Designing a nanobody against a TonB family protein

How do you grip a surface where small hydrophobic patches lie among glutamines and charged side chains? Polar groups that lose their water need new partners, while the alanines, leucines and valines between them call for close packing. That is the problem at this largely helical site on a TonB family protein from Accumulibacter sp.

Target: MYGGAAAREVDAADSRSGAATPGTAISADDLRQYRVDLAIASRRFKRYPVLARERGWEGRVEVAVTVSAWQPRPQLSLFRSSGHAALDQQAVAMLEQASASTALPAGLKGRDFRLLLPVDFMLDDDR

Starting nanobody: DVQLVESGGGLVQPGGSLRLSCAASESIFRFGTMAWYRQGPGEQRELVAVIFSGGNTSYADSVKGRFTISRDNAKNMVYLLMSNLRPEDTAVYYCNRGGFEPWGQGTQVTVSS

Backbone model:
């Protein structure tokens, strides 16, 4: 099980590639719940960077959340850029903060998996 | 107790190079993402470069191709290699974990002939 962080990208509807037995399969419900928990927790950390607002920058950032059984914390990284470094940095930073305060569901502890979470920066939505 | 220490700034001529260093406490570094910001006189602090826990990076358009961010996770160090410096790069440079407190004192970079 350990020795690498090779986890296939997984949406809530997908199962991990290479999962062979019922006892090792990751629950789609647990993944969906974790994604929701992270999204909810991240709201209070979302900040529109001042220069990005002044310059009218908008976009979607896709953030990868990688969980490895051998690491104590999820790793968060940029999967798809918005085209603006300030937005990319803020999106990853807010989910890093959220992950520190969001518990893994019991069914995901000790498992390897990867989630993609979108973060949208739209000037009409940041009130 | 100091948790972020920037260093390596100085006076340099246009076209020159500098390497900035950031020593961060484990409590700051543990979030994974680290970044360099800068603030010129009378300006707001702006993101210059970011390095994520997975190692990928992103740069402000004004510095792409001239600046390189890197990290040494074993030492909790982040670096900014600045090359082909221009007068508009003059600023106090700060490292940070994504725009959140705490901020260090920064390190002054002055590009002037």
């Amino acid at each position: 099980m350990y020795g690498g962080a090779a986890a296939r990208e997984v949406d809530a509807a997908d199962s991990r590639s290479g999962a062979a037995t019922p006892g090792t399969a990751i629950s789609a419900d647990d993944l969906r719940q974790y994604r929701v928990d992270l999204a909810i927790a991240s709201r209070r950390f979302k900040r529109y960077p001042v220069l990005a607002r002044e310059r009218g920058w908008e976009g979607r950032v896709e953030v990868a959340v990688t969980v490895s059984a051998w690491q104590p914390r999820p790793q968060l990284s940029l999967f798809r850029s918005s085209g603006h470094a300030a937005l990319d940095q803020q999106a990853v930073a807010m989910l890093e903060q959220a992950s520190a305060s969001t518990a893994l569901p019991a069914g995901l502890k000790g498992r390897d998996f990867r989630l993609l979470l979108p973060v949208d920066f739209m000037l009409d939505d940041d009130r | 107790d100091v948790q972020l220490v920037e260093s390596g700034g100085g006076l340099v001529q246009p076209g020159g190079s500098l390497r900035l260093s950031c020593a961060a406490s484990e409590s700051i570094f543990r979030f994974g993402t680290m970044a360099w910001y800068r603030q010129g006189p009378g300006e707001q602090r702006e993101l210059v470069a970011v390095i994520f826990s997975g190692g990928n990076t992103s740069y402000a358009d004004s510095v792409k191709g001239r600046f390189t961010i890197s990290r040494d996770n074993a030492k909790n160090m982040v670096y900014l290699l600045m090359s082909n410096l221009r007068p508009e790069d003059t600023a106090v440079y700060y490292c940070n974990r994504g725009g959140f407190e705490p901020w260090g004192q920064g390190t002054q970079v002055t590009v002037s002939s």

All structures and binding effects here are computed from modelled interfaces, not measured. Numbering is sequential along each chain and follows no antibody scheme. Each candidate is compared with the parent sequence, meaning the best design so far.

1. Next to the parent sequence, V50L/G98M is predicted to bind far worse. In the parent, CDR2 residue V50 rests against target Q89, and the backbone of CDR3 residue G98 hydrogen bonds to that same glutamine. Enlarging both may crowd it, but the candidate has no reliable binding geometry to confirm this. The starting sequence stays.

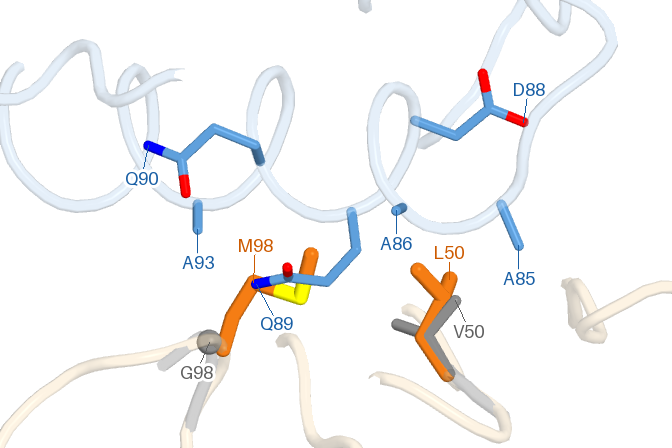
G98M and V50L overlaid on the parent's pose near target A85 and Q89, with old side chains gray, new ones orange and target residues blue. These views use one predicted model apiece and draw its polar contacts as dashes; the text follows the consensus of the predictions, so the two can differ.

2. Modelling F52I/S53D/F100L suggests that it hurts binding badly. In CDR2, F52 covers target S77, L78, D88, Q89 and V92, while S53 hydrogen bonds to the backbone of target L76. F100 in CDR3 lies against target Q97. The candidate cannot be placed convincingly and is dropped. Losing the broad ring of F52 is a plausible cause, though the changes cannot be separated.

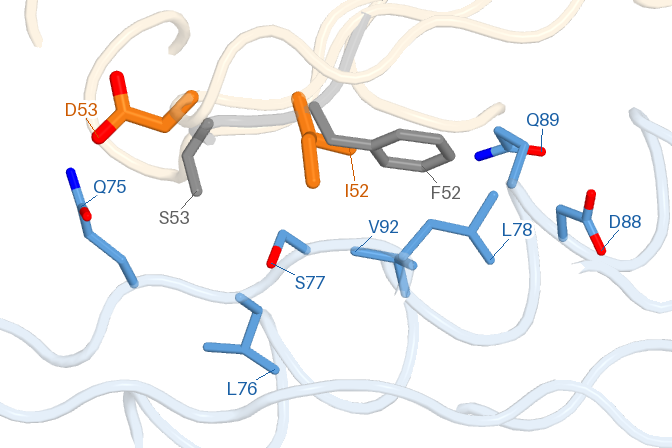
F52I and S53D overlaid on the parent's pose near target L76, L78 and V92.

3. S53M/N56S/G99H is expected to improve binding. In CDR2, M53 trades the hydrogen bond to target L76 for packing against target Q75, and S56 retains the bond to the backbone of target L78. In CDR3, where glycine only grazes target Q89, H99 reaches target A93 and Q97. The added packing may outweigh the losses, which include F52's contact with target S77 and G98's bond to target Q89. This becomes the parent sequence.

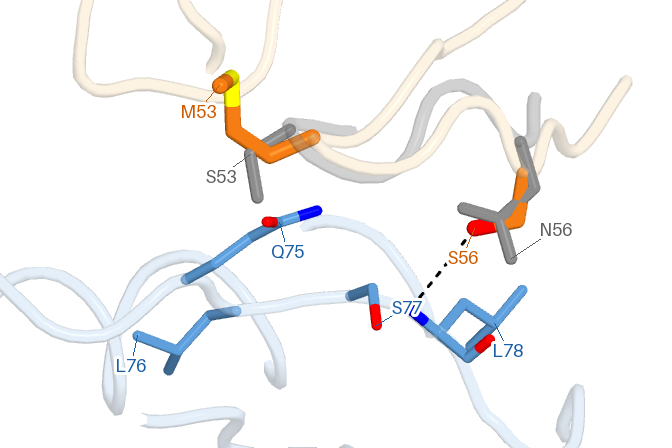
S53M and N56S beside target Q75, L76, S77 and L78.

4. Benchmarked against the new parent, F52N/G98N ranks far lower for predicted binding. A small amide replaces the ring covering target L78 and V92, and another is added where G98 skims target Q89. Lost hydrophobic contact or crowding could be responsible, but no dependable complex emerges. Neither change is kept.

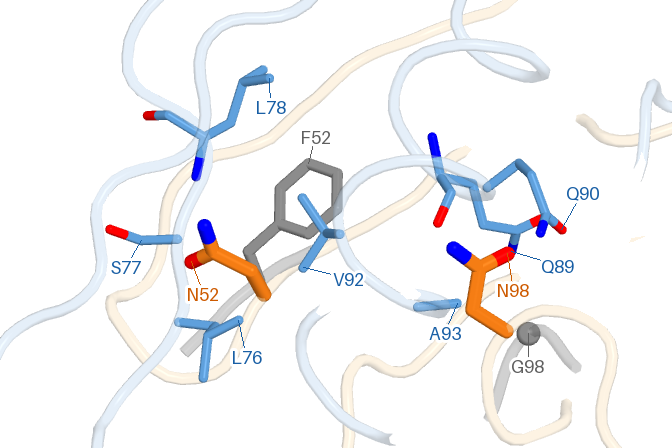
F52N and G98N superimposed on the parent's pose near target L78, Q89 and V92.

5. Carrying F31L/S58L, the modelled complex appears much less stable than the parent's. F31 in CDR1 makes only glancing contact, whereas S58 in CDR2 now sits against target A85 and hydrogen bonds to target D88. Leucine cannot make that bond and needs more room, either of which might matter. The candidate's placement is uncertain, and the parent stands.

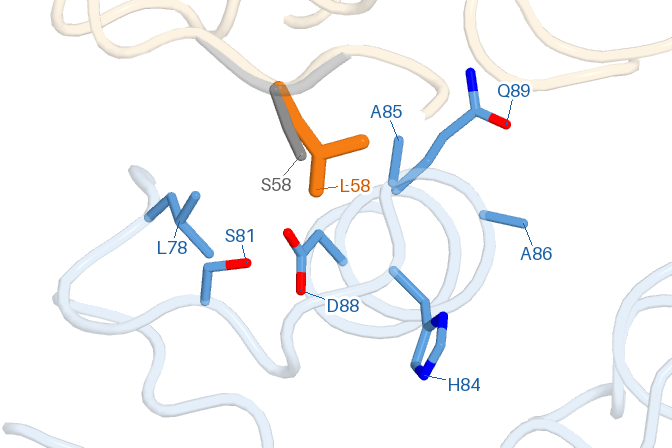
S58L overlaid on the parent's pose near target A85 and D88.

6. Compared with the parent sequence, G32D/T33I is predicted to bind much more weakly. In CDR1, T33 hydrogen bonds to target E96 through both backbone and side chain, with G32 nearby. Isoleucine removes the hydroxyl, and aspartate brings a negative charge toward that glutamate. Both are reasonable suspects, although there is no trustworthy structure to check. The changes are discarded.

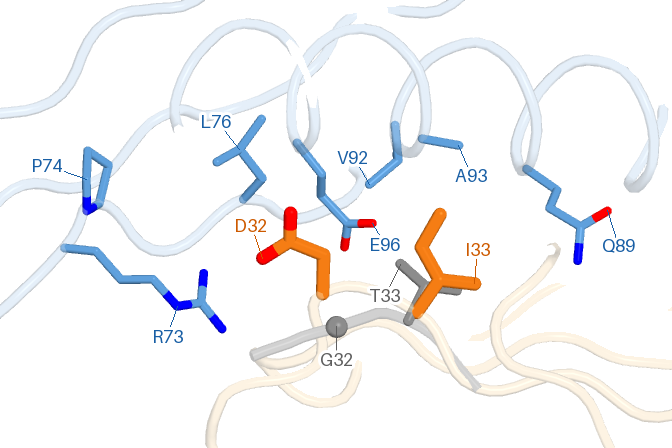
T33I and G32D superimposed on the parent's pose near target R73 and E96.

7. Evaluated computationally, T33Y/G54Q hurts binding severely. Tyrosine puts a large ring where threonine bonds to target E96, so its hydroxyl probably cannot serve the same role. Glutamine replaces a CDR2 glycine that brushes target Q75, possibly restricting the loop's shape. The model finds no clear binding mode, and the parent is retained.

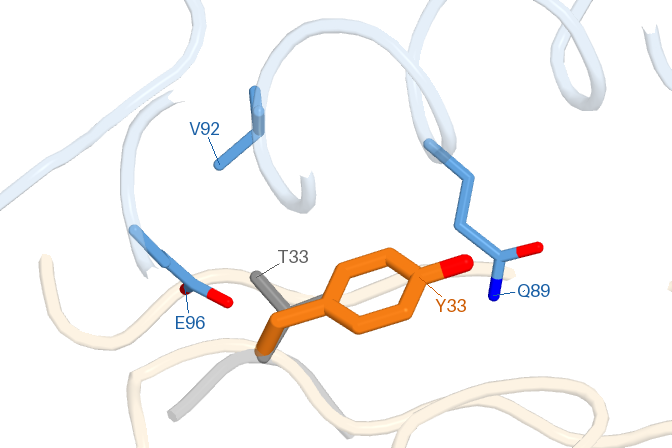
T33Y overlaid on the parent's pose near target Q89, V92 and E96.

8. R30S/S58G is expected to strengthen binding. In CDR1, R30's backbone hydrogen bond to target R73 disappears, and S30 finds no lasting partner. G58 gives up the bond to target D88 and only grazes target A85, while S56 loses its bond to target L78. Meanwhile, framework residues Q44 and E46 gain packing against target V50 and L51, respectively. The local contacts do not explain the improvement, though the nanobody may be settling differently. Both changes carry forward.

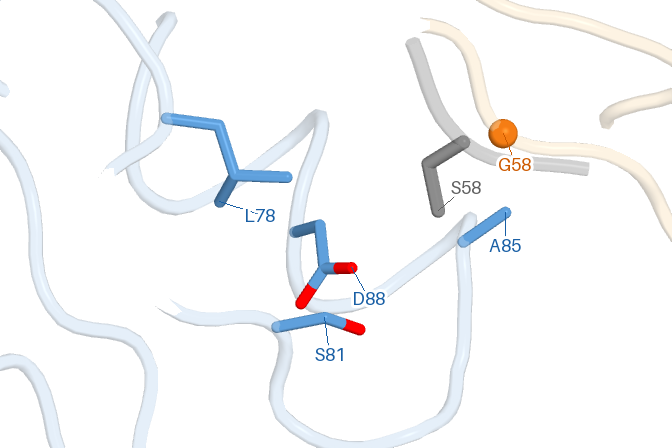
S58G beside target L78, S81, A85 and D88.

9. Set against this parent, M53D/H99F ranks lower for predicted binding. D53 lies against target Q75, as methionine does. H99 by now only skims target Q89 and Q90, and F99 is similarly loose near target A93 and Q97. The contacts offer little explanation, although partly burying a charged aspartate could be costly. The parent stays.

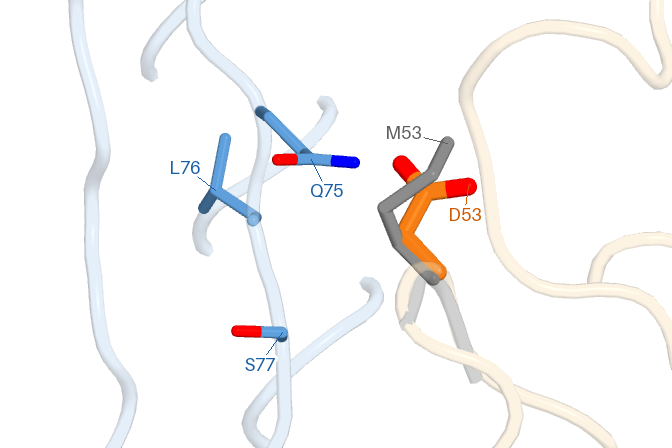
M53D beside target Q75, L76 and S77.

10. With F31M/G98E, the computed complex appears far less stable. F31 has no persistent target contact in the parent, so suspicion falls on placing a long, charged side chain at G98, beside target Q89. An effect on the shape of CDR1 is also possible, and the geometry is too uncertain to decide. The candidate is set aside.

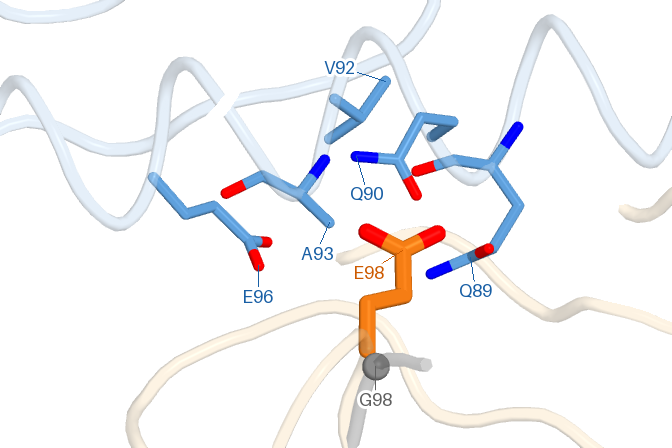
G98E overlaid on the parent's pose near target Q89, A93 and E96.

11. Next to the parent sequence, F52W/G98F binds far worse in the prediction. Tryptophan keeps an aromatic face for target L78, D88, Q89 and V92 but enlarges it, while phenylalanine adds a ring where glycine skirts target Q89. Together they may overfill the space around that helix. No credible arrangement results, and neither change survives.

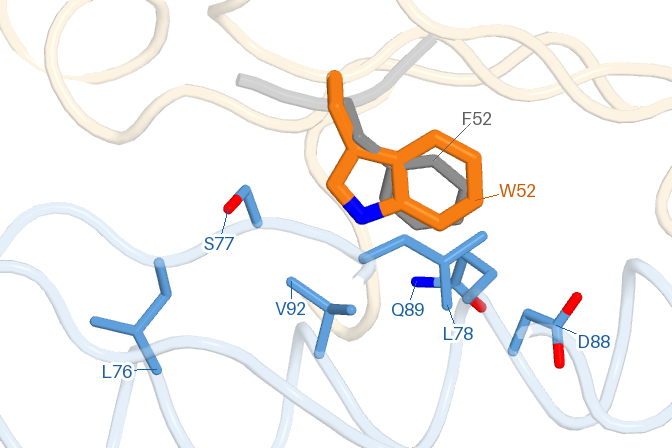
F52W superimposed on the parent's pose near target L78, Q89 and V92.

12. When modelled, G58Q/G98T/F100N greatly hurts binding. Glycines lightly touching target A85 and Q89 acquire side chains, and a small polar group replaces the F100 ring lying on target A93 and Q97. Crowding and lost packing are both plausible, with no settled complex to distinguish them. The parent is unchanged.

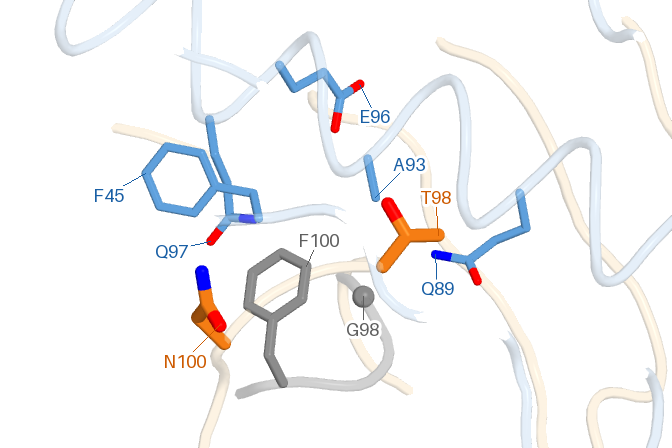
F100N and G98T overlaid on the parent's pose near target Q89, A93 and Q97.

13. T33S/M53N is expected to improve binding. S33 hydrogen bonds to target Q89 in place of threonine's bonds to target E96, and N53 turns packing against target Q75 into a hydrogen bond, a natural pairing of amides. Target E96 gains a bond from the binder's G32 backbone and a salt bridge with its R97. The backbone of binder N96 also bonds to target Q89, while F100 leaves target Q97. This reorganized polar network probably accounts for the gain, and the candidate becomes the parent sequence.

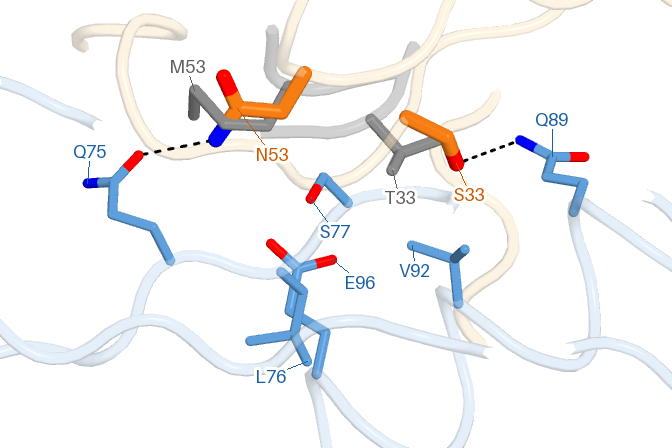
M53N and T33S beside target Q75, Q89 and E96.

14. Benchmarked against that parent, G32N/H99E/F100Q ranks far lower in computed binding. G32 and H99 both hydrogen bond to target E96, and H99 again rests on target A93 and Q97, while F100 is now peripheral. E99 would probably repel target E96, and N32 may distort CDR1. The candidate lacks a reliable placement and is dropped.

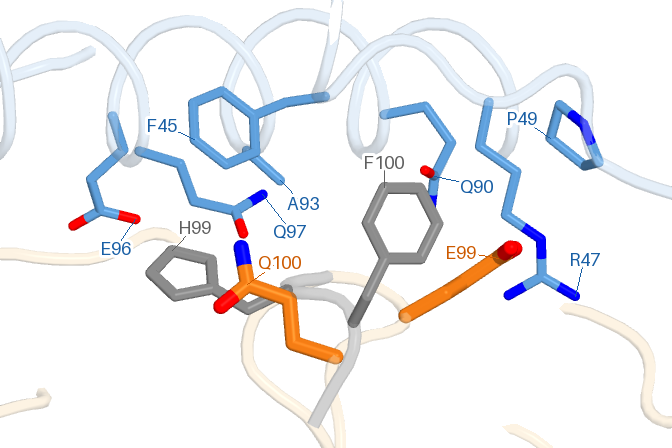
H99E and F100Q superimposed on the parent's pose near target A93, E96 and Q97.

15. Carrying V50Q/R97Y, the predicted complex appears much less stable. Binder V50 fits against target A85 and Q89, where glutamine would be longer and more polar. Tyrosine removes R97's proximity to the similarly charged target R73, but also its salt bridge with target E96. That looks like a poor trade, although no convincing structure shows which change matters. The parent remains.

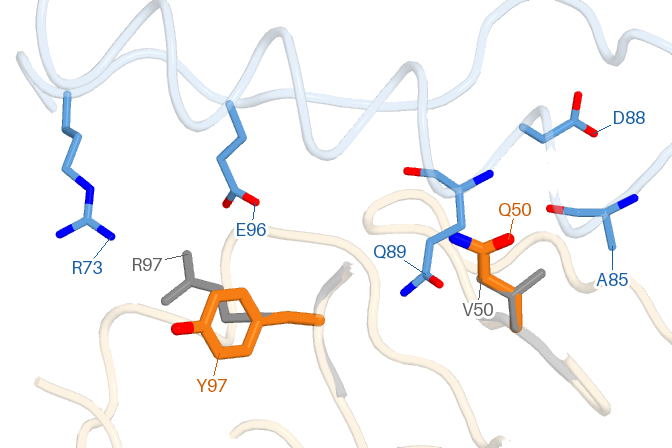
R97Y and V50Q overlaid on the parent's pose near target R73, A85, Q89 and E96.

16. Relative to the parent sequence, S33Y/F52Y/G98P is predicted to bind far worse. A bulky ring replaces the serine bonded to target Q89, and a hydroxyl is added to the ring covering target L78 and V92. Proline constrains CDR3 where glycine runs lightly along the target helix from Q89 to Q97. Any of these could spoil the fit, and the binding mode is unresolved. None is kept.

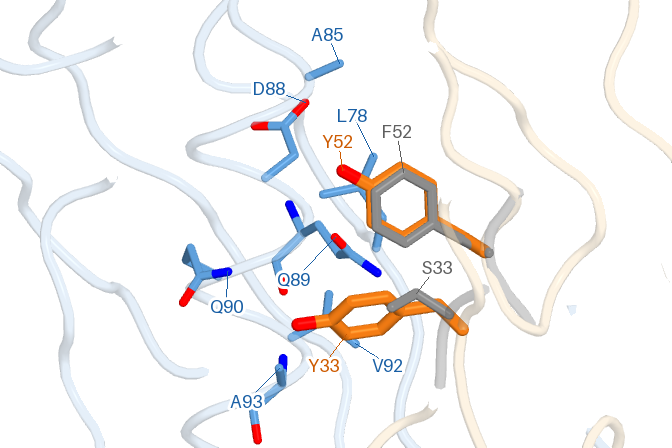
S33Y and F52Y superimposed on the parent's pose near target L78, Q89 and V92.

The best design is candidate 13, carrying R30S/T33S/S53N/N56S/S58G/G99H relative to the start. It is predicted to bind far better than the starting nanobody, with a confidently modelled interface.

Final sequence: DVQLVESGGGLVQPGGSLRLSCAASESIFSFGSMAWYRQGPGEQRELVAVIFNGGSTGYADSVKGRFTISRDNAKNMVYLLMSNLRPEDTAVYYCNRGHFEPWGQGTQVTVSS

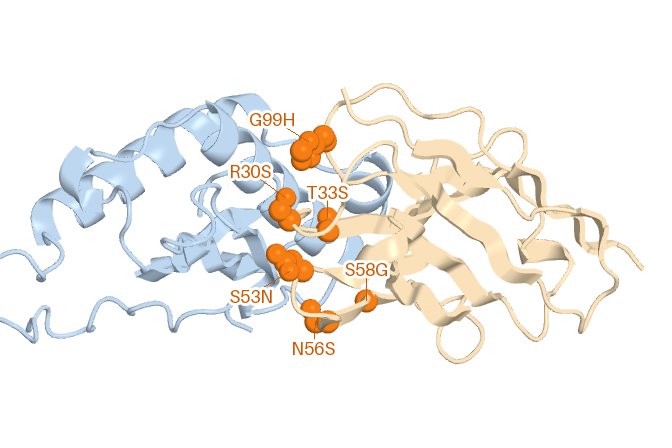
The whole final complex, with the target pale blue, the binder pale orange and side chains that differ from the start as orange spheres.

The predictions favor a binder that surrounds target Q89 and E96 with polar partners. Binder S33, Y37 and the N96 backbone serve the glutamine, while the G32 backbone, positively charged R97 and H99 serve the glutamate. Beside them, hydrophobic L47, V50 and F52 cover the patch around target L78, A85, A86 and V92. A neutral amide at binder position 53 suits target Q75. Framework Q44 and E46 extend the packing to target V50 and L51, and E46 forms a salt bridge with target R55.

The predictions also favor keeping binder positions 32, 33, 58 and 98 small. They argue against replacing F52 or G98, adding bulk at 33 or 50, and putting acidic residues near target E96. Because every candidate combines changes, these preferences for individual positions remain inferences.